Interviewer: The target is the HTH-type transcriptional regulator Xre, possibly a single domain of it.
Target sequence: MGEFYKVFKSLRQERGYSQAYLSDVLDISRSAISMYENGNREPDFETLEKIADFFQVDADYLLGHTKVSAIPAEKQTYEPTYEDIQSLIARNGKKLTVEQKQDIIRILLSDD
Starting minibinder sequence: SSDEEFEQILELMIELLESLVERMVAEGLSAREARRIKRAFKRAARSERRNSRRFARALRNMFRTAFRLLRRLQRRRQ

Co-folded model of the target and the binder:
Amino acid sequence: MGEFYKVFKSLRQERGYSQAYLSDVLDISRSAISMYENGNREPDFETLEKIADFFQVDADYLLGHTKVSAIPAEKQTYEPTYEDIQSLIARNGKKLTVEQKQDIIRILLSDD
Amino acid sequence: SSDEEFEQILELMIELLESLVERMVAEGLSAREARRIKRAFKRAARSERRNSRRFARALRNMFRTAFRLLRRLQRRRQ
């Protein structure tokens, strides 16, 4: 479909992912990723659902069938929260100093 | 120096990231998929190591990826 390649590329670039990185984490070949972004290939339904689920967008949005993400605002908070990071550190960070914990939190919650 | 302190923080963050992947395995991720994700994270970390701003951004993206994947696994198990 004519708009998938634009939406897909925009999502990847907005989130700061390389094609190679996305290929590895989604288990999609690098050549397929490139073809998706060039408009030379469209994903089958299973692949489309995997991509949509990963980016947390509706498949219809990803196909360009809707101009606005259909995901409600409360579902759009997929970014790690302070609670997520604090829980991770508490579970696995016993050897960390207070200063190191604060530095990690600062880095992970920074927008920049 | 601040370079040594920064590299120590990055190593600690990589360890946390790997433990997050282990949590994904507990939520149903296969061992093969976990190894693939860990390799992807290590490769991305190595490529950005020489530029601290790019490396910090790369780490944020890796954690975002990991949390998104973990939430997907948890949602599918429910």
């Amino acid at each position: 479909m004519g708009e998938f390649y634009k939406v897909f590329k925009s999502l990847r670039q907005e989130r700061g992912y390389s094609q190679a990185y996305l290929s590895d984490v989604l288990d999609i070949s690098r050549s397929a990723i490139s073809m998706y972004e060039n408009g030379n290939r469209e994903p089958d339904f299973e692949t489309l659902e995997k991509i949509a689920d990963f980016f947390q967008v509706d498949a219809d949005y990803l196909l360009g069938h809707t101009k606005v993400s259909a995901i409600p605002a409360e579902k759009q908070t997929y970014e790690p929260t302070y609670e997520d990071i604090q829980s991770l550190i508490a579970r696995n960070g016993k050897k960390l100093t207070v200063e190191q914990k604060q530095d990690i939190i600062r880095i992970l919650l920074s927008d920049d | 120096s601040s370079d040594e302190e920064f590299e120590q923080i990055l190593e600690l963050m990589i360890e946390l990231l790997e433990s997050l992947v282990e949590r994904m395995v507990a939520e149903g991720l296969s061992a093969r998929e976990a190894r693939r994700i860990k390799r992807a994270f290590k490769r991305a970390a190595r490529s950005e190591r020489r530029n601290s701003r790019r490396f910090a951004r790369a780490l944020r993206n890796m954690f975002r990826t990991a949390f998104r994947l973990l939430r997907r696994l948890q949602r599918r198990r429910q």
The structures and outcomes discussed here all come from a computer model's predictions, and real binding may turn out differently. The first round is L12->A, in the binder's helix 1. What does it do?

Designer: It is predicted to be harmful. In the starting design, the binder's L12 rests against the target's L96 and Q100. Alanine keeps the greasy character but is much smaller, so it probably fills that spot less well. The model doesn't settle on a reliable placement for the variant, so its new contacts can't be read. The starting design remains the incumbent.

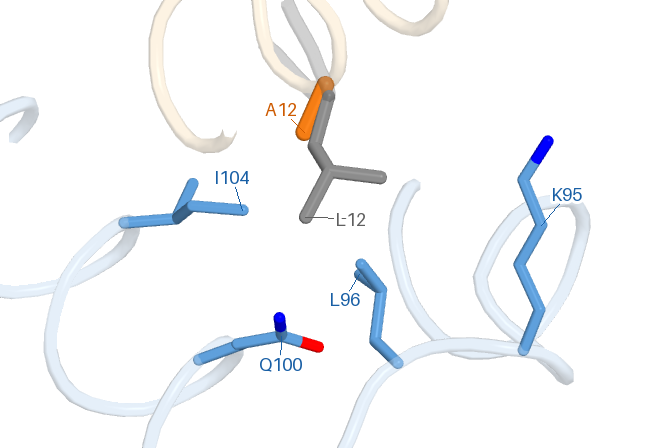
L12->A laid onto the earlier pose, with the old side chain gray, the new one orange and the target's L96, Q100 and I104 among the residues in blue. Only one of the repeated predictions is pictured each time, with dashes for its possible hydrogen bonds; the text counts only contacts that most of the models share.

Interviewer: The next round pairs R23->W in helix 1 with R71->E in helix 3. How does the pair fare?

Designer: Predicted affinity falls sharply. In the incumbent, the binder's R23 sits near the target's R91, positive beside positive. R71 is much busier: it hydrogen-bonds to the backbone of the target's Y78 and E79, packs against Y78 and forms a salt bridge with D84. Glutamate at 71 would put a negative charge where D84 is already negative, a likely source of trouble. With no dependable pose and two mutations together, the blame can't be divided. The incumbent stays.

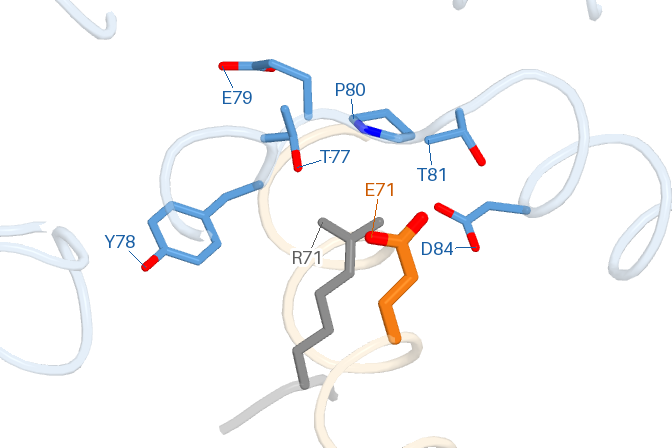
R71->E laid onto the earlier pose, near the target's Y78, E79 and D84.

Interviewer: Now L12->V together with R71->K. Where does that land?

Designer: Below the incumbent: the pair is predicted to be harmful, though less severely than the last one. L12 covers the target's L96 and Q100, while R71 holds Y78, E79 and D84. Lysine keeps the positive charge but has fewer hydrogen-bonding groups than arginine, which may weaken that network. Valine is also smaller than leucine, and the round doesn't separate the two changes. The variant's own contacts remain uncertain, and neither mutation is kept.

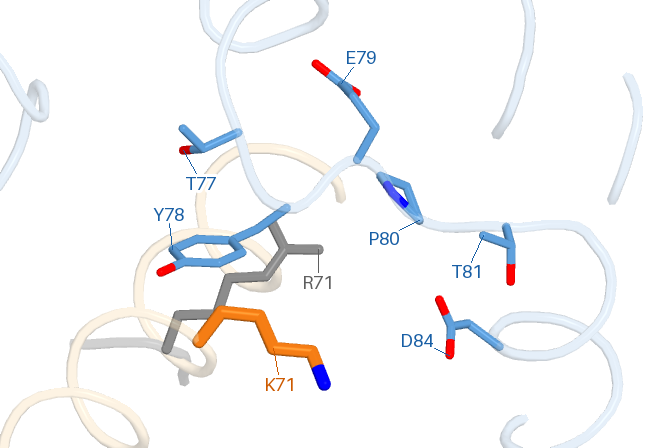
R71->K beside the target's Y78, E79 and D84.

Interviewer: Next, R60->Q and F67->L, both in helix 3. What is the verdict?

Designer: Strongly harmful, according to the prediction. The incumbent's R60 packs against the target's I107, L108 and S110, and its side chain hydrogen-bonds to the backbone of S110 and D112. F67 lies against P80 and D84. Glutamine is shorter than arginine and uncharged, so it may not replace what R60 does near the end of the target chain. Leucine also gives up an aromatic ring, and the model offers no trustworthy pose to show which loss matters more. The incumbent is unchanged.

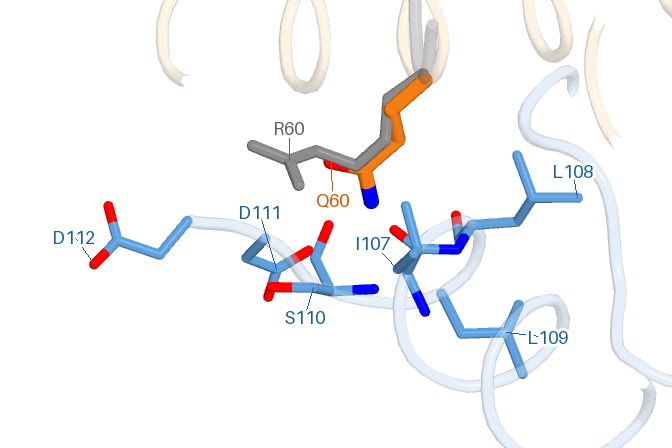
R60->Q laid onto the earlier pose, near the target's I107, L108, S110 and D112.

Interviewer: Position 60 comes up again, this time as R60->F, with R43->K in helix 2. What happens?

Designer: Predicted affinity drops a long way. The binder's R43 forms a salt bridge with the target's D24 while sitting near the like-charged R30. Lysine could still carry the positive charge there. Phenylalanine at 60, however, has neither the charge nor the hydrogen-bonding side chain that reaches the backbone of S110 and D112. That makes R60->F a plausible culprit, but the pair was never split and its pose is unclear. Both mutations are dropped.

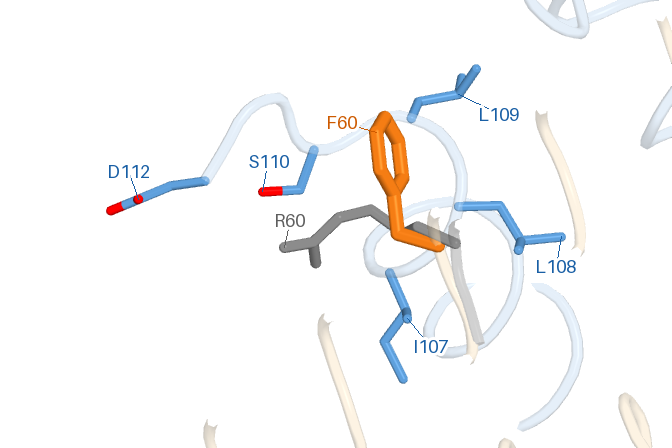
R60->F laid onto the earlier pose, near the target's I107, L108, S110 and D112.

Interviewer: The following round combines L16->K in helix 1 with F67->E in helix 3. How does it compare with the incumbent?

Designer: Much worse, by prediction. L16 nestles among the target's L88, I89, N92 and I104, and F67 touches P80 and D84. Each mutation swaps a greasy side chain for a charged one, which probably suits these surroundings poorly. The model can't place the variant with confidence, so how much each change contributes stays open. The incumbent keeps L16 and F67.

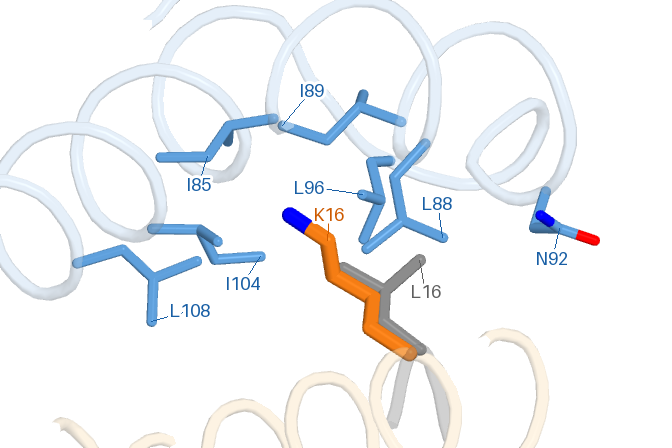
L16->K laid onto the earlier pose, among the target's L88, I89, N92 and I104.

Interviewer: M62->P is a single mutation within helix 3. What does the model make of it?

Designer: It is predicted to be very harmful. M62 has only a glancing contact with the target's Y21, so losing that touch hardly accounts for such a drop. Proline is a poor fit inside a helix, and the likelier explanation is that it disturbs helix 3, which carries many other contacts. No firm pose is available to confirm this. M62 stays.

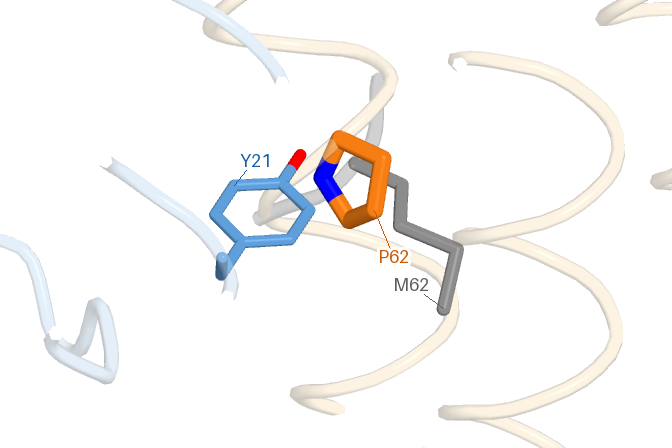
M62->P laid onto the earlier pose, near the target's Y21.

Interviewer: And E11->Q, in helix 1?

Designer: Predicted affinity falls steeply here too. E11 has no lasting contact with the target, and glutamine is nearly the same size without the negative charge. The contacts don't explain the result, and the variant's pose is too uncertain to help. E11 is retained.

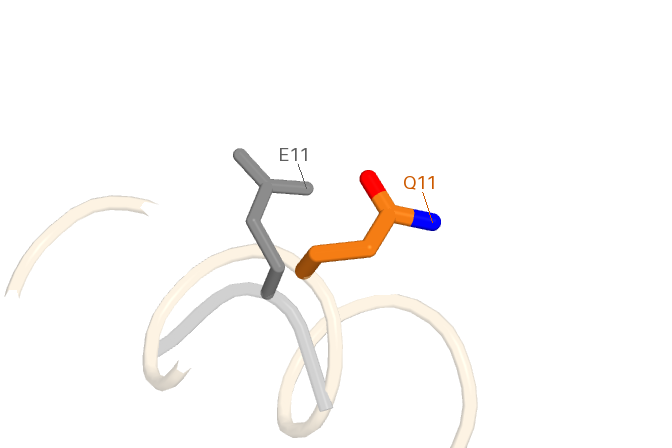
E11->Q laid onto the earlier pose, with no target residue close enough to be drawn.

Interviewer: F63->L changes one residue in helix 3. What is its effect?

Designer: The prediction is a large loss. F63 packs against the target's L88 and L108, a greasy patch. Leucine is greasy as well, but it is smaller and lacks the aromatic ring, so it may cover the patch less fully. Since this mutation stands alone, the loss belongs to it, even though the new pose is unreliable. The incumbent still has F63.

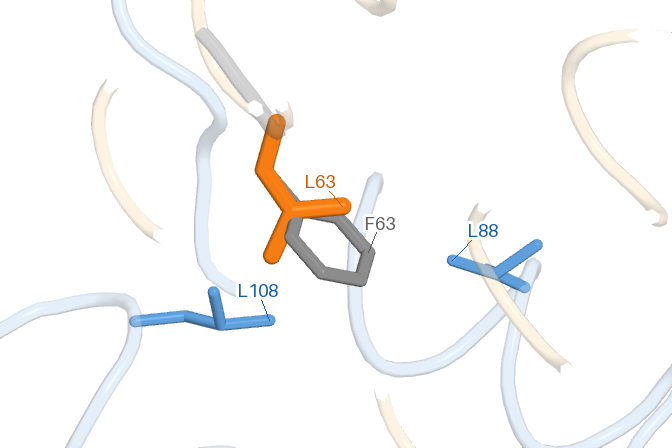
F63->L laid onto the earlier pose, beside the target's L88 and L108.

Interviewer: R23->E returns to helix 1, as a single mutation. What comes of it?

Designer: This one is predicted to be helpful. The old R23 sat close to the target's R91, like charge facing like. E23 instead packs against R91, forms a salt bridge with it and hydrogen-bonds to N92. Replacing a probable repulsion with an attraction is a natural reading of the gain. Elsewhere, the binder's F67 also picks up contact with the target's L88. The incumbent now carries E23.

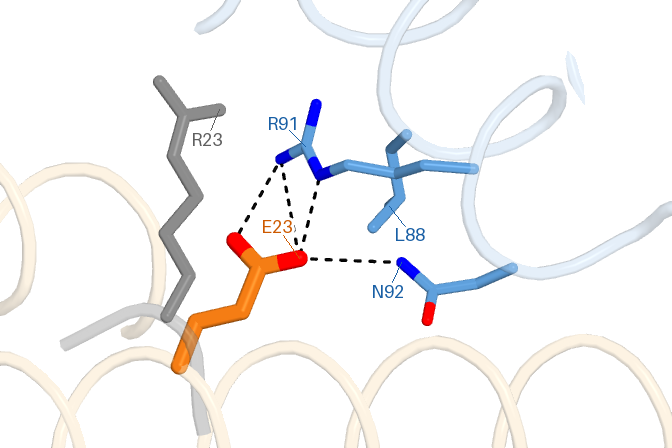
R23->E near the target's L88, R91 and N92.

Interviewer: On that new incumbent, M62->Y is tried in helix 3. Does it change much?

Designer: Yes, for the worse: it is predicted to be strongly harmful. M62 only brushed the target's Y21, and Y62 makes no steady contact at all. The binder's R36, in helix 2, also stops packing against the target's D24. Tyrosine is bulkier and more polar than methionine, which may suit this spot less, but the contacts lost look too small to explain the whole drop. M62 stays.

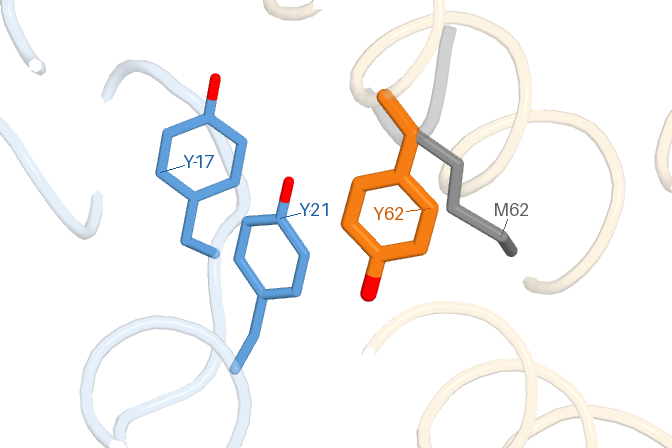
M62->Y near the target's Y17 and Y21.

Interviewer: Next come I9->L and E23->D, both in helix 1. How do they do?

Designer: Predicted affinity falls far below the incumbent's. I9 packs against the target's Q100 and D103, and E23 holds R91 and N92. Leucine has the same number of atoms as isoleucine but a different shape. Aspartate keeps the negative charge on a shorter side chain, which may not reach R91 as well. The two are untested apart, and the model gives no clear pose, so the incumbent keeps I9 and E23.

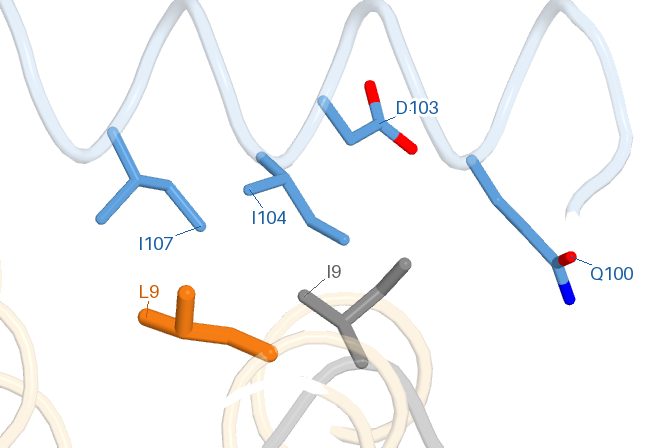
I9->L laid onto the earlier pose, near the target's Q100, D103 and I104.

Interviewer: L12->Y in helix 1 is now joined by M62->Y in helix 3. What is the result?

Designer: A severe predicted loss. L12 still rests against the target's L96 and Q100, and M62 still barely meets Y21. M62->Y was already very harmful by itself, so it could account for much of this. Tyrosine at 12 may also be too large and polar for the space leucine fills, but its own share is unknown, as is the variant's pose. Neither mutation enters the incumbent.

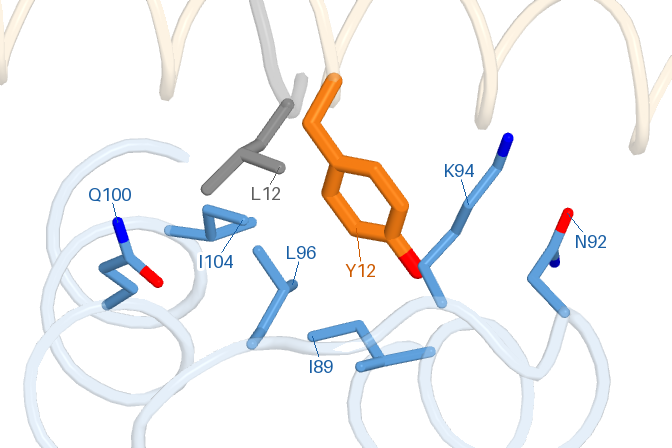
L12->Y near the target's N92, L96, Q100 and I104.

Interviewer: The next pair is F41->V in helix 2 and R60->N in helix 3. What does the prediction say?

Designer: That the pair is very harmful. F41 packs against the target's Y21. R60 hydrogen-bonds to the backbone of I107, S110 and D112 and lies against L108, S110 and D112. Asparagine is far shorter than arginine and has no charge, so it probably can't stand in for that reach. Valine is smaller than phenylalanine and not aromatic, so it may matter too. The pose is doubtful, and the incumbent is kept whole.

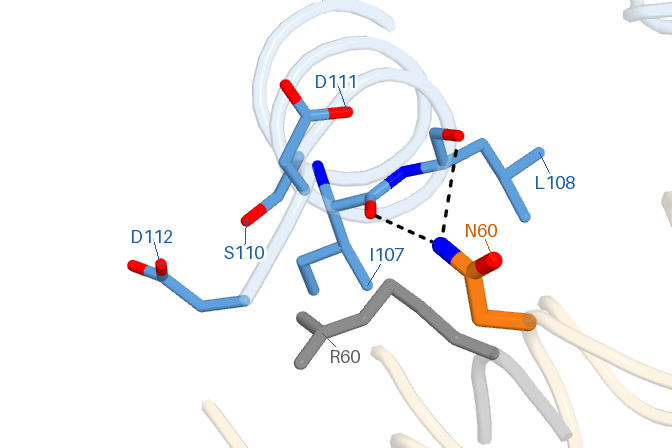
R60->N near the target's I107, L108, S110 and D112.

Interviewer: In helix 2, E33->R is combined with I37->L. Where does this pair end up?

Designer: Ahead of the incumbent; together they are predicted to be helpful. E33 sat near the target's D27, negative beside negative, whereas R33 packs against D27 and forms a salt bridge with it. I37 only grazed D24 and V25, and L37 now packs against V25. Nearby, the binder's R32 gains a salt bridge with D27, and R36 gains hydrogen bonds to S23. In exchange, R43 loses its salt bridge with D24, and R60 no longer packs against S110. Reversing the charge at 33 is a likely contributor, though the pair isn't separated. Both mutations join the incumbent.

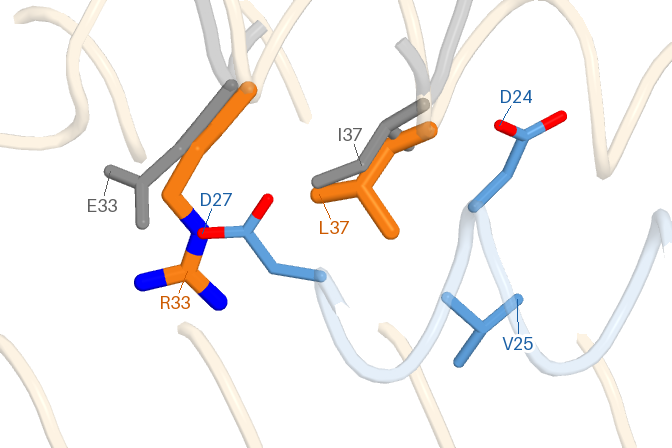
E33->R and I37->L near the target's D24, V25 and D27.

Interviewer: Helix 3 is next, with R64->L and R68->T. How do they score against the new incumbent?

Designer: Lower: the pair is predicted to be harmful. R64 had packed against the target's E79 and P80 and formed a salt bridge with E79. L64 packs against T77, Y78 and E79 but can't form that salt bridge, which may be the main cost. R68, by now resting on Q56, becomes T68, which packs against T77 and hydrogen-bonds to the backbone of Y78. The binder's R72 gains a hydrogen bond to the backbone of D53, while R33 loses its salt bridge with D27. The incumbent keeps both arginines.

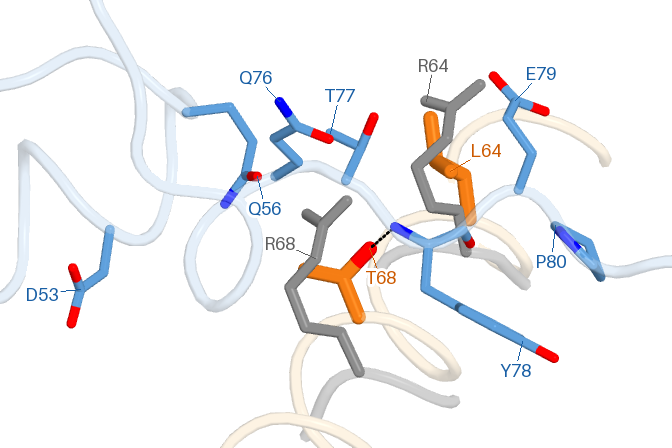
R64->L and R68->T near the target's Q56, T77, Y78 and E79.

Interviewer: S19->G in helix 1 is paired with F63->W in helix 3. What follows?

Designer: A large predicted fall in affinity. S19 packs against the target's N92, and G19 scarcely reaches it. W63 still packs against L88 and L108, just as F63 did, and the binder even gains contacts through R60 with S110 and N61 with Y17. The contacts therefore don't explain a drop this large. One possibility is that glycine, being very flexible, loosens helix 1. The incumbent remains as it was.

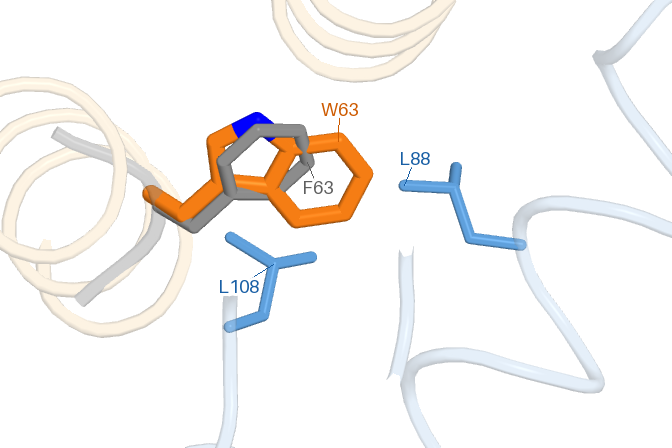
F63->W beside the target's L88 and L108.

Interviewer: S19->A in helix 1 now comes with R68->W in helix 3. What is the outcome?

Designer: Predicted affinity rises. A19 keeps S19's packing against the target's N92. The bigger change is at 68, where R68 touched only Q56. W68 packs against V25, L26, K50 and F54 and hydrogen-bonds to D53. A large aromatic side chain plausibly suits this mostly greasy patch, although the two mutations are never tested apart. The binder's R60, M62 and T65 gain packing against S110, Y21 and Y17. Meanwhile R32 loses its salt bridge with D27, and R36 its hydrogen bonds to S23. The incumbent takes on A19 and W68.

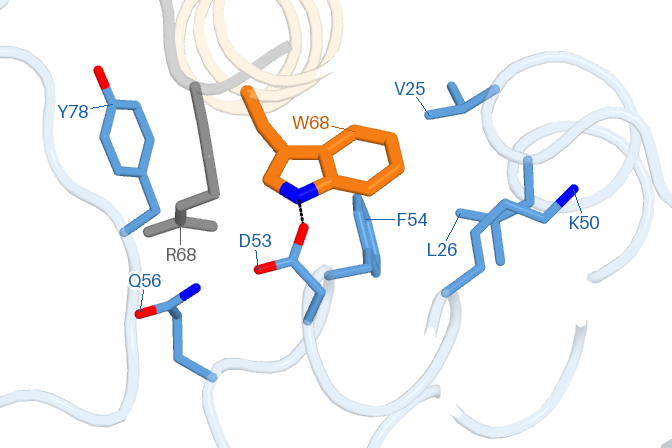
R68->W among the target's V25, L26, K50, D53 and F54.

Interviewer: And L16->V in helix 1 with R64->G in helix 3?

Designer: The pair is predicted to be harmful. L16 packs against the target's L88, N92 and I104, but V16 keeps only L88, probably because it is smaller. R64 had hydrogen-bonded to the backbone of Y78, packed against Y78 and formed a salt bridge with E79; G64 has no side chain to do any of this. The binder's I9, R60 and R71 also lose packing, against Q100, S110 and Y78. L12 gains contact with I104 and A44 with Y21, but these don't appear to make up for the losses. Neither mutation is adopted.

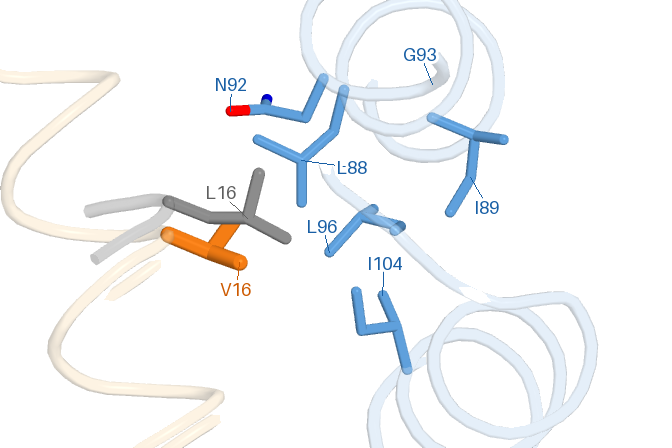
L16->V near the target's L88, N92, L96 and I104.

Interviewer: Which design is the overall best, then?

Designer: The incumbent that entered that round. It differs from the start by S19->A, R23->E, E33->R, I37->L and R68->W, and its predicted affinity is far higher than the starting design's.
Final design sequence: SSDEEFEQILELMIELLEALVEEMVAEGLSARRARRLKRAFKRAARSERRNSRRFARALRNMFRTAFWLLRRLQRRRQ

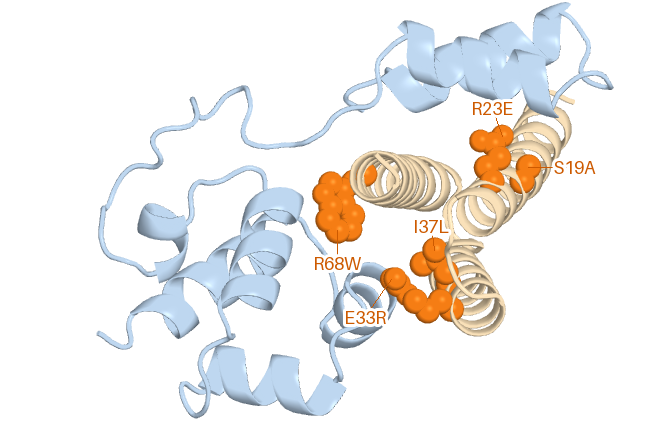
The whole final complex, with the target pale blue, the binder pale orange and the side chains that differ from the start shown as orange spheres.

Interviewer: What does this target want from a binder?

Designer: The predictions favor greasy side chains of the right size along helix 1. Leucine at 12 covers the target's L96 and Q100, and L12->A alone is harmful. Leucine at 16 sits by L88, N92 and I104; lysine and valine there both appear in losing pairs. In helix 3, phenylalanine at 63 suits L88 and L108, and leucine is a poor substitute.

Charge should oppose charge. Glutamate at 23 answers the target's R91, the clearest lesson here because that mutation was tested alone. Arginine at 33 answers D27, though its gain is shared with L37. Arginines at 64 and 71 meet E79 and D84, and R60 reaches the backbone near the end of the target chain. Every round that replaces one of these three loses, but always as part of a pair, so their individual worth is likely rather than settled.

At 68, a tryptophan over V25, L26, K50 and F54 looks favorable, with the caveat that it arrived with A19.

As for what to avoid, the predictions speak against proline or tyrosine at 62, even though M62 itself touches little. They also disfavor E11->Q, for reasons the contacts don't reveal. A residue with few contacts isn't necessarily free to change.